# A nanobody against MlaB

A glutamate sits on a helix of the target, between an isoleucine and a lysine, with its negative charge close to both greasy and positive side chains. The target is MlaB, a component of the Mla ABC-type transporter from Acidobacteriaceae. Every structure and binding effect described here is computed, and none is measured.

Target sequence: MLKIERSSDGNVTTLHLIGRLQEEHIPELIREIEKSGSVIQISMAEVDLVDLAGIRFLARCRSEGIPLLNSSQYITEWIDKELL

Starting nanobody: QVQLQESGGGLVQTGGSLRLSCKASGRTSGIKAMAWSRQAPGKQREFVASILSLLDTTYYSGSVKGRFTVSRDNAKETVYLQMNDLKPEDSAVYYCAAKEGYGGAVSLERYDYWGRGTQVTVSS

A model of the two together, with the target as the first chain:
């Protein structure tokens, strides 16, 4: 299960991912990014699990200029590998 | 800024097909979505289709869904509109548009850059 919480400091919107980011959650995450309409970033602080589709999507987000905050070393290394 | 150039318009018979292209140039790295719109004489401009940079997610108006396909070639910074089963009511000037922000992929007022348009005429 994934929960997405939104917060803003006036200029930057943060999408807080909570739980498990899997392929079936990607359409919802895209909809949340589309709602923002501004500068956004994604917090990984409370993410327990990411599948391959989630890693590839996060890699695309990072390449599009969306910062990934609090990503574990394991997830960061996996994302880097998928960009190669 | 960003410049958009459409091509591929023309005259076609009912039931025929056309493929429109839109090439983006300039500062294109910030573009988050591209869209096609159309405007027939005496009518309001209407949304046709859009495509997001995120996973090439697509949106279509109800009038074209199932007949038109929007796609993108990142290497050429080009967006296409494949138009099949064309009808006389599809006749219009087709405009390419692009936006830098997320949100409002189907809302033409959110698009910052616009091309000059290409004429599509569908005859009986």

Numbering runs sequentially along each chain, without an antibody scheme. Substituted residues are always the nanobody's, and the residues they contact are the target's.

At the start, the nanobody's CDR3 loop offers backbone hydrogen bonds to that glutamate, the target's Glu34. CDR2 lies across the helical face, and CDR1 reaches the target's Glu64.

## The loops across the helical face

Design 1 puts isoleucine in place of Leu55, leucine in place of Tyr102 and glycine in place of Ser107. Leu55 in CDR2 rests on Ile30 and Phe57. In CDR3, Tyr102 lies against Ile33 and Ile66, while Ser107 has no lasting contact. Does this design outperform the start?

Result: Yes, it is predicted to bind better, and all three substitutions carry forward. The nanobody shifts, bringing Ile55 against Pro27, Ile30 and Arg31. Leu102 meets Cys61 and Glu64, hydrogen-bonding to the latter through its backbone, and Gly107 stays free. The nanobody's Thr57 and Tyr59 gain contacts, while its Lys32 and Ser53 lose hydrogen bonds. No single substitution can take the credit.

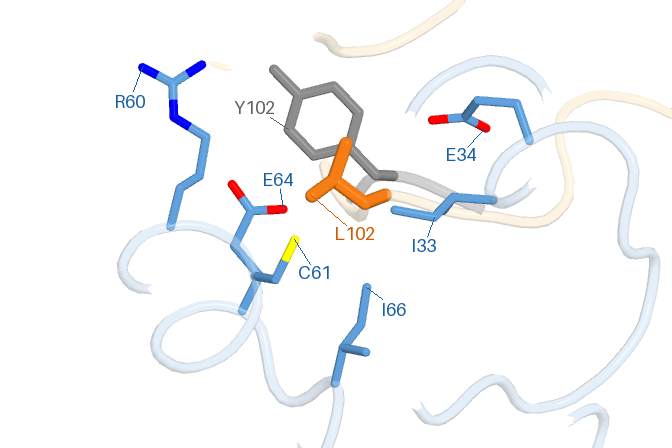
Leucine (orange) in place of Tyr102 (gray), with the old binder laid onto the new pose, near target residues (blue) including Ile33, Cys61, Glu64 and Ile66. These views use one predicted model apiece and draw its polar contacts as dashes; only those that persist from model to model count as bonds in the text.

Design 2 puts arginine in place of Lys32, which now only grazes Glu34 and Glu64, and aspartate in place of Ile55, which lies on Pro27, Ile30 and Arg31. Is binding diminished?

Result: No, predicted binding is enhanced, and both substitutions stay. Arg32 forms a salt bridge with Glu64, despite the nearby positive charge of the target's Arg60, and Asp55 forms one with Arg31. Either pairing could be responsible.

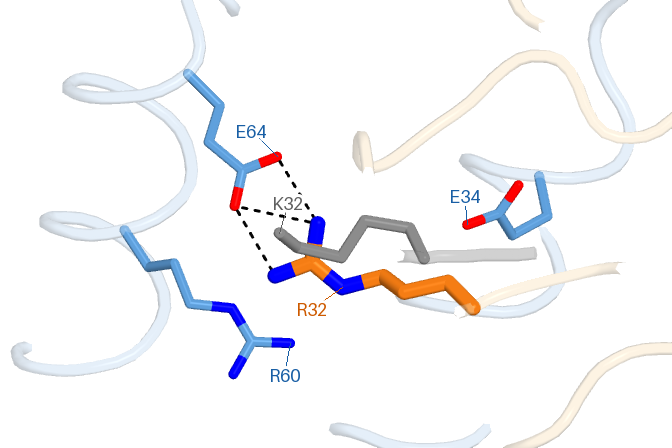
Arginine in place of Lys32, with the target's Glu34, Arg60 and Glu64.

## CDR3 and its neighbours around Glu34

Design 3 puts valine in place of Thr57, which leans on Arg31, and tyrosine in place of Gly101, which brushes Glu34 and Glu64. Should we expect binding to stay intact, or change?

Result: Expect a large change for the worse, with no reliable placement of the nanobody. The loop may lack room for a ring at 101, though losing the threonine hydroxyl could also matter. Design 2 remains the best design so far.

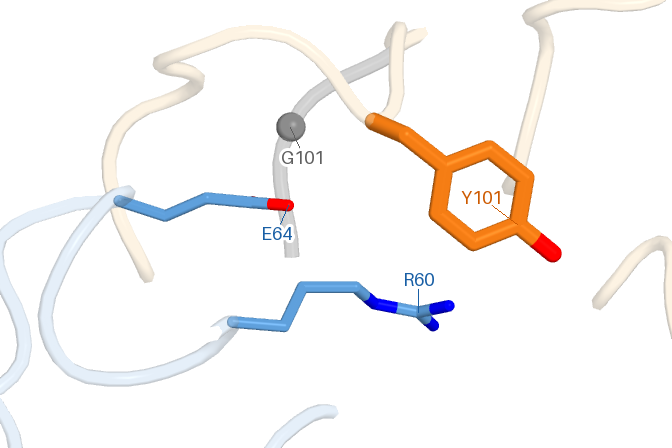
Tyrosine in place of Gly101, laid onto the earlier pose, with the target's Arg60 and Glu64.

Design 4 puts tyrosine in place of both Gly101 and Ala105. Gly101 is only lightly engaged, while Ala105 nestles against Glu34 and hydrogen-bonds to it through the backbone. Does this outperform the best design so far?

Result: No, it is predicted to underperform badly, and its pose is uncertain. Rings probably crowd a loop that runs so close to the helix, but we cannot separate their effects.

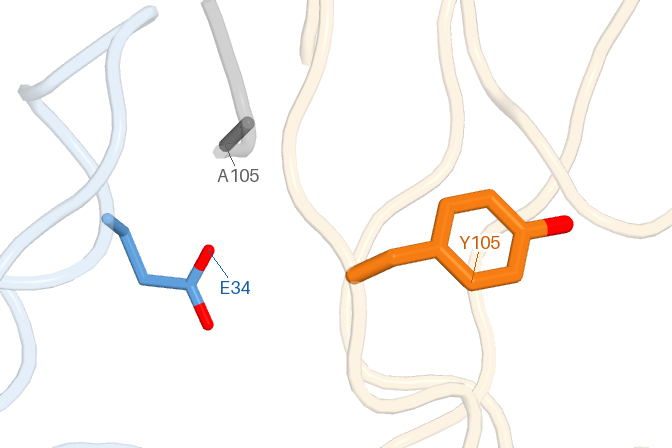
Tyrosine in place of Ala105, laid onto the earlier pose, with the target's Glu34.

Design 5 puts leucine in place of Gly101, near Glu34 and Glu64, and aspartate in place of Gly103, whose backbone bonds to Glu34. Is binding diminished?

Result: Yes, sharply in the prediction, and no convincing complex emerges. Aspartate would bring a negative charge toward the glutamate. Every design that enlarges Gly101 fares badly, though each carries another substitution too.

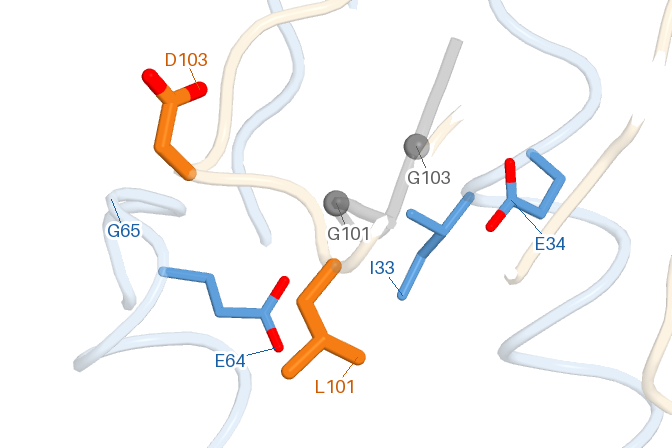
Leucine in place of Gly101 and aspartate in place of Gly103, laid onto the earlier pose, with the target's Ile33, Glu34, Glu64 and Gly65.

Design 6 puts glycine in place of Asp55, threonine in place of Lys99 and aspartate in place of Val106. Asp55 and Lys99 form salt bridges with Arg31 and Glu34 respectively, and Val106 rests against Lys35. Should we expect binding to hold, or change?

Result: Expect it to become much worse, with no trustworthy pose. Removing charge pairs and a hydrophobic contact together is a plausible cause, but the share of each is unknown.

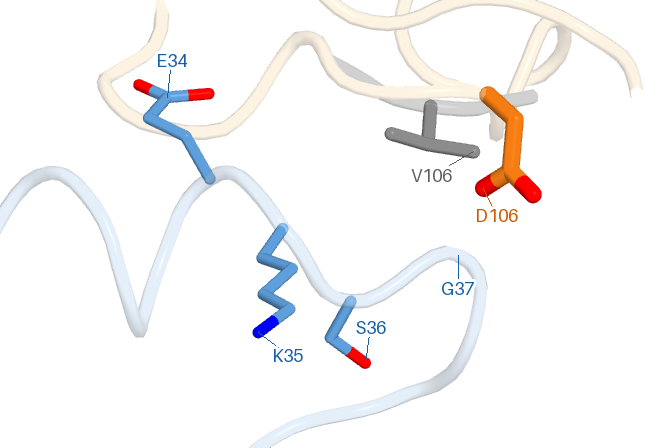
Aspartate in place of Val106, laid onto the earlier pose, with the target's Glu34, Lys35, Ser36 and Gly37.

## CDR2 and the flank of CDR3

Design 7 puts arginine in place of Asp55, the partner of Arg31. Does it outperform the best design so far?

Result: No, predicted binding falls far behind, and the nanobody finds no dependable position. The likely reason is that attraction to Arg31 becomes repulsion.

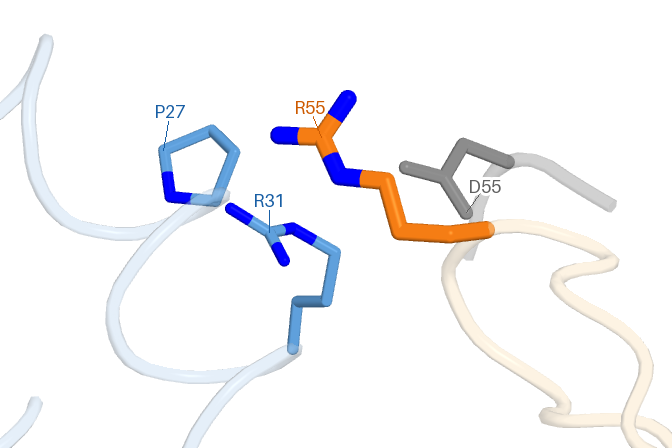
Arginine in place of Asp55, with the target's Pro27 and Arg31.

Design 8 puts asparagine in place of Leu52, a CDR2 residue lying against Glu34. Is binding diminished?

Result: Yes, the modelled loss is large and the pose unresolved. Glutamate has a hydrocarbon stem as well as a charged tip. Leucine may cover that stem in a way that polar asparagine cannot.

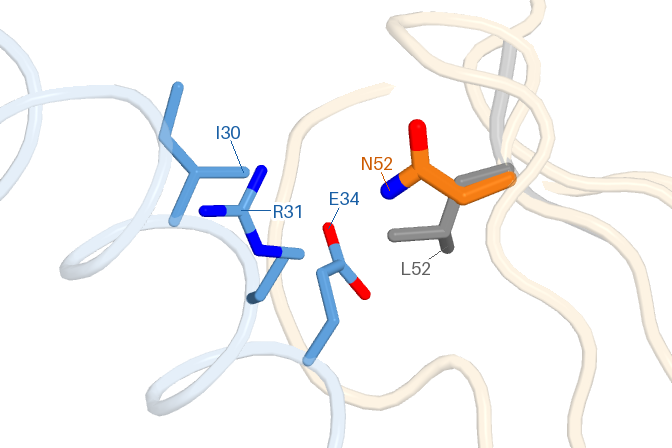
Asparagine in place of Leu52, laid onto the earlier pose, with the target's Ile30, Arg31 and Glu34.

Design 9 puts isoleucine in place of Val106, which touches Lys35. Should we expect one extra methylene group to leave binding intact, or change it?

Result: Expect a change for the better, making this the best design so far. Ile106 keeps Lys35, reaches Ser36 and makes a backbone-to-backbone hydrogen bond with that serine. The nanobody's Leu52 also picks up Arg31. The longer side chain probably fits the end of the helix more fully.

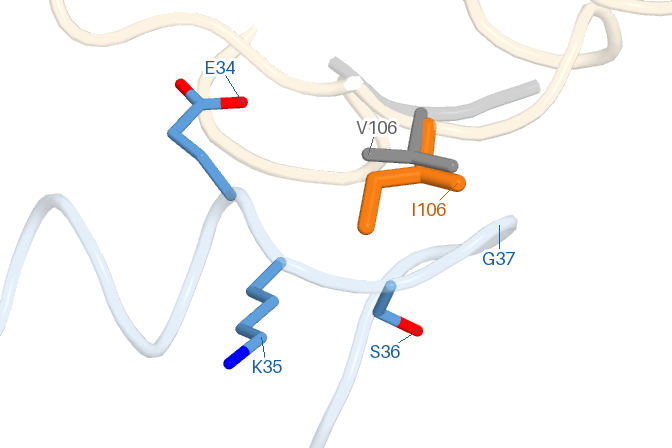
Isoleucine in place of Val106, with the target's Glu34, Lys35, Ser36 and Gly37.

Design 10 puts isoleucine in place of Asp55, the salt-bridge partner of Arg31, restoring the side chain of design 1. Does it outperform the best design so far?

Result: Yes, it is predicted to bind better, and we carry it forward. Ile55 settles on Pro27 and Ile30. The nanobody's Leu54 trades the target's Pro27 for Arg60, and its Gly104 gains a backbone bond to Ser36, while its Leu52 and Tyr59 let go of Arg31. Covering a hydrophobic patch seems worth more here than the salt bridge, which suggests that arginine drove the gain in design 2.

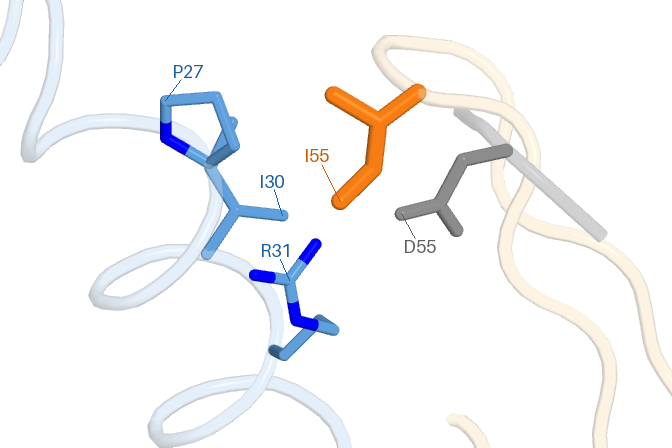
Isoleucine in place of Asp55, with the target's Pro27, Ile30 and Arg31.

## The CDR3 turn and the hydrophobic surfaces

Design 11 puts arginine in place of Gly103, with its backbone bond to Glu34, and leucine in place of Ile106, now touching only Lys35. Is binding diminished?

Result: Yes, severely by prediction, with no credible pose. Arginine might seem a natural partner for glutamate, but the turn may have no room for it. The leucine's own effect is unknown.

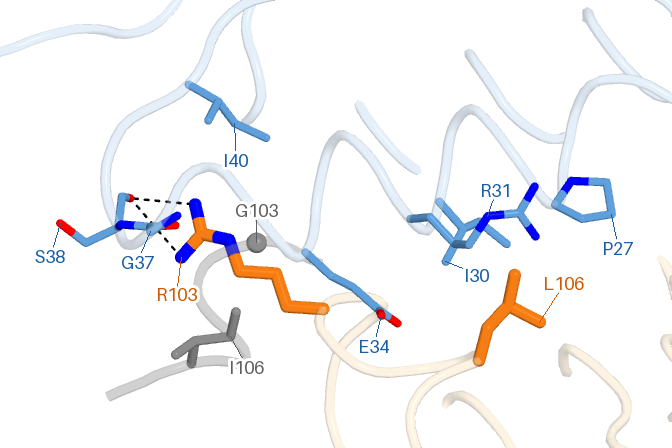
Arginine in place of Gly103 and leucine in place of Ile106, with target residues including Ile30, Arg31, Glu34 and Ile40.

Design 12 puts tryptophan in place of Leu102, which now touches Phe57 and bonds to Glu64 through its backbone. Should we expect binding to stay intact, or change?

Result: Expect a change for the worse, so leucine stays. Trp102 spreads over Ile30, Ile33, Phe57, Glu64 and Ile66 and hydrogen-bonds to Glu64, but the nanobody's Leu54 loses the target's Arg60. The ring may unsettle its neighbours, and a broader footprint need not mean a better fit.

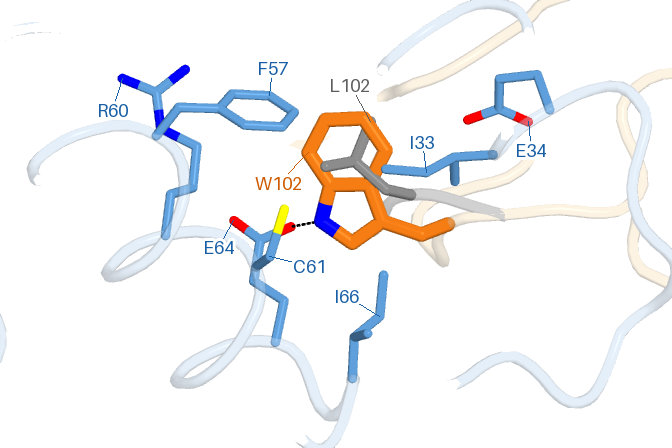
Tryptophan in place of Leu102, with target residues including Ile33, Phe57, Glu64 and Ile66.

Design 13 puts lysine in place of Ile55, which covers Pro27 and Ile30. Does it outperform the best design so far?

Result: No, it is computed to do far worse, and its placement is unreliable. Both isoleucine and aspartate are accepted here, whereas lysine and arginine are not, which points to repulsion from the target's Arg31.

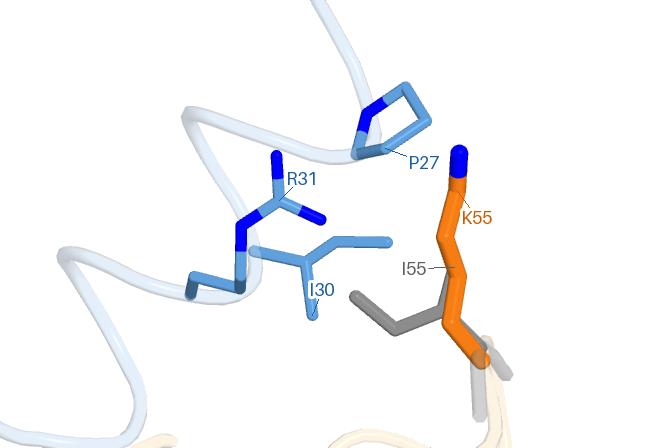
Lysine in place of Ile55, laid onto the earlier pose, with the target's Pro27, Ile30 and Arg31.

Design 14 puts tyrosine in place of Gly103 and arginine in place of Gly104. Both glycine backbones bond to Glu34, and Gly104 also bonds to Ser36. Is binding diminished?

Result: Yes, predicted binding drops steeply, leaving no well-defined complex. Glycine permits close approaches and unusual backbone angles, and either large side chain could spoil them.

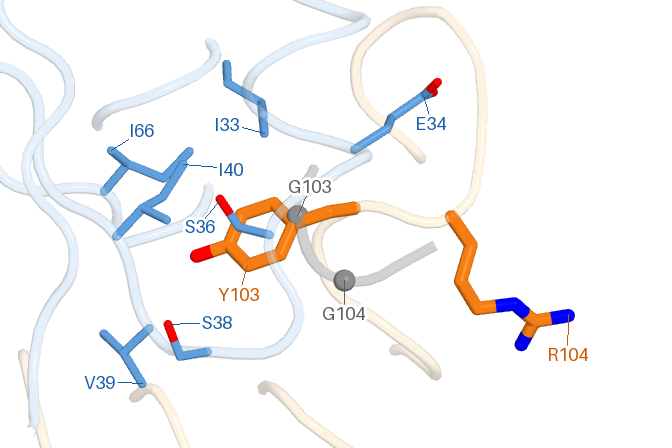
Tyrosine in place of Gly103 and arginine in place of Gly104, with target residues including Ile33, Glu34, Ser36 and Ile40.

## CDR1 and the CDR3 contacts with the helix

Design 15 puts lysine in place of Arg32, which pairs with Glu64 beside the target's Arg60. Should we expect binding to hold, or change?

Result: Expect a large change for the worse. Lys32 keeps the salt bridge. The nanobody's Leu54 loses Arg60, while its Tyr59 and Leu102 gain contacts with Arg31 and Glu64 respectively. These shifts do not explain so large a loss, although arginine's broader charged group may hold the glutamate better.

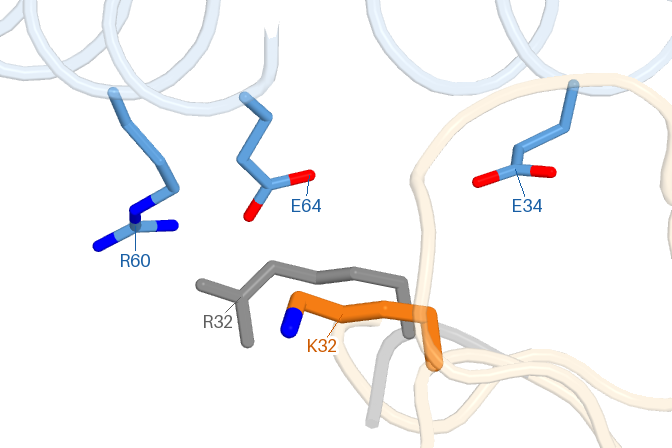
Lysine in place of Arg32, with the target's Glu34, Arg60 and Glu64.

Design 16 puts alanine in place of Gly103, whose backbone bonds to Glu34. Does it outperform the best design so far?

Result: No, it is predicted to underperform by a wide margin, without a settled pose. Even a methyl group is costly, so the position probably needs glycine's small size or backbone freedom. That could also account for designs 5, 11 and 14.

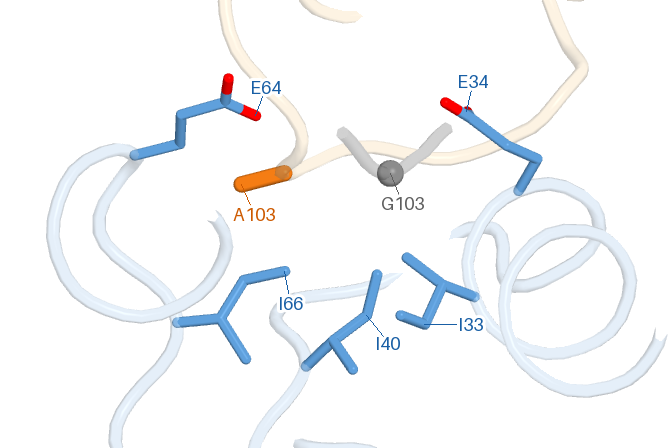
Alanine in place of Gly103, laid onto the earlier pose, with target residues including Ile33, Glu34 and Ile66.

Design 17 puts glutamate in place of Ile106, which lies against Lys35. Is binding diminished?

Result: Yes, it is diminished in the prediction. Glu106 makes no persistent contact, although the nanobody's Leu102 gains the target's Ile66. Lys35 appears better served by hydrophobic contact along its stem than by an opposite charge.

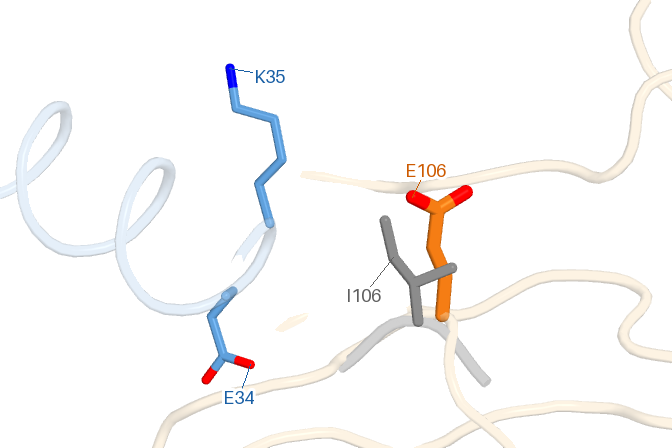
Glutamate in place of Ile106, with the target's Glu34 and Lys35.

Design 18 puts glutamine in place of Arg32, the partner of Glu64, and aspartate in place of Ile106, the neighbour of Lys35. Should we expect binding to stay intact, or change?

Result: Expect a change for the worse. Gln32 hydrogen-bonds to Glu34 and Arg60, and Asp106 touches Lys35 and hydrogen-bonds to Ser36. However, the Glu64 salt bridge disappears, the nanobody's Leu54 leaves Ile30 and Arg60, and its Gly104 releases Ser36. The new bonds apparently do not compensate, and neither substitution can be blamed alone.

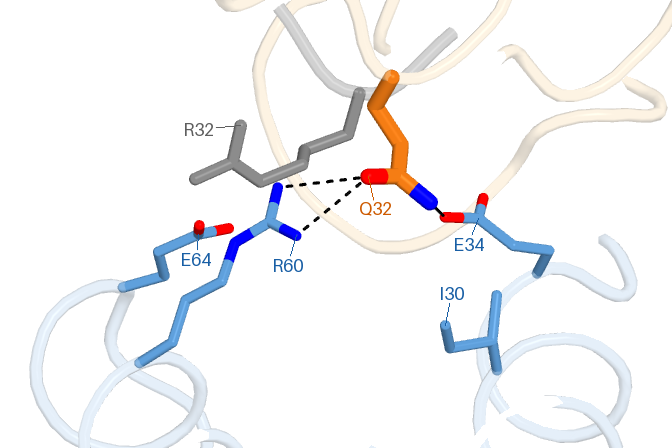
Glutamine in place of Arg32, with the target's Ile30, Glu34, Arg60 and Glu64.

## What this target wants

Design 10 is the best overall, with a confidently modelled interface and far better predicted binding than the start. It carries the substituted residues Arg32, Ile55, Leu102, Ile106 and Gly107.

Final nanobody: QVQLQESGGGLVQTGGSLRLSCKASGRTSGIRAMAWSRQAPGKQREFVASILSLIDTTYYSGSVKGRFTVSRDNAKETVYLQMNDLKPEDSAVYYCAAKEGLGGAIGLERYDYWGRGTQVTVSS

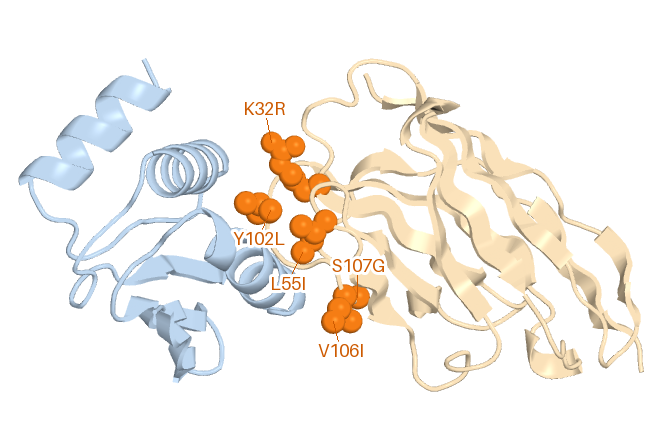
The whole final complex, with the target pale blue, the nanobody pale orange and the side chains that differ from the start as orange spheres.

The predictions favor a binder built around the target's Glu34. The nanobody holds it with the backbones of Gly103, Gly104 and Ala105, a salt bridge from Lys99 and hydrophobic cover from Leu52. The case for glycine at 103 and leucine at 52 comes from single substitutions. The case for keeping 99, 101, 104 and 105 rests on combined ones.

Around that centre, the predictions favor arginine at 32 to pair with the target's Glu64, and medium-sized hydrophobic side chains elsewhere. These are isoleucine at 55 on the target's Pro27 and Ile30, leucine at 102 on its Phe57, and isoleucine at 106 along its Lys35. They argue against positive charge at 55, polar asparagine at 52, tryptophan at 102, acidic residues at 106 and added bulk in the glycine-rich turn.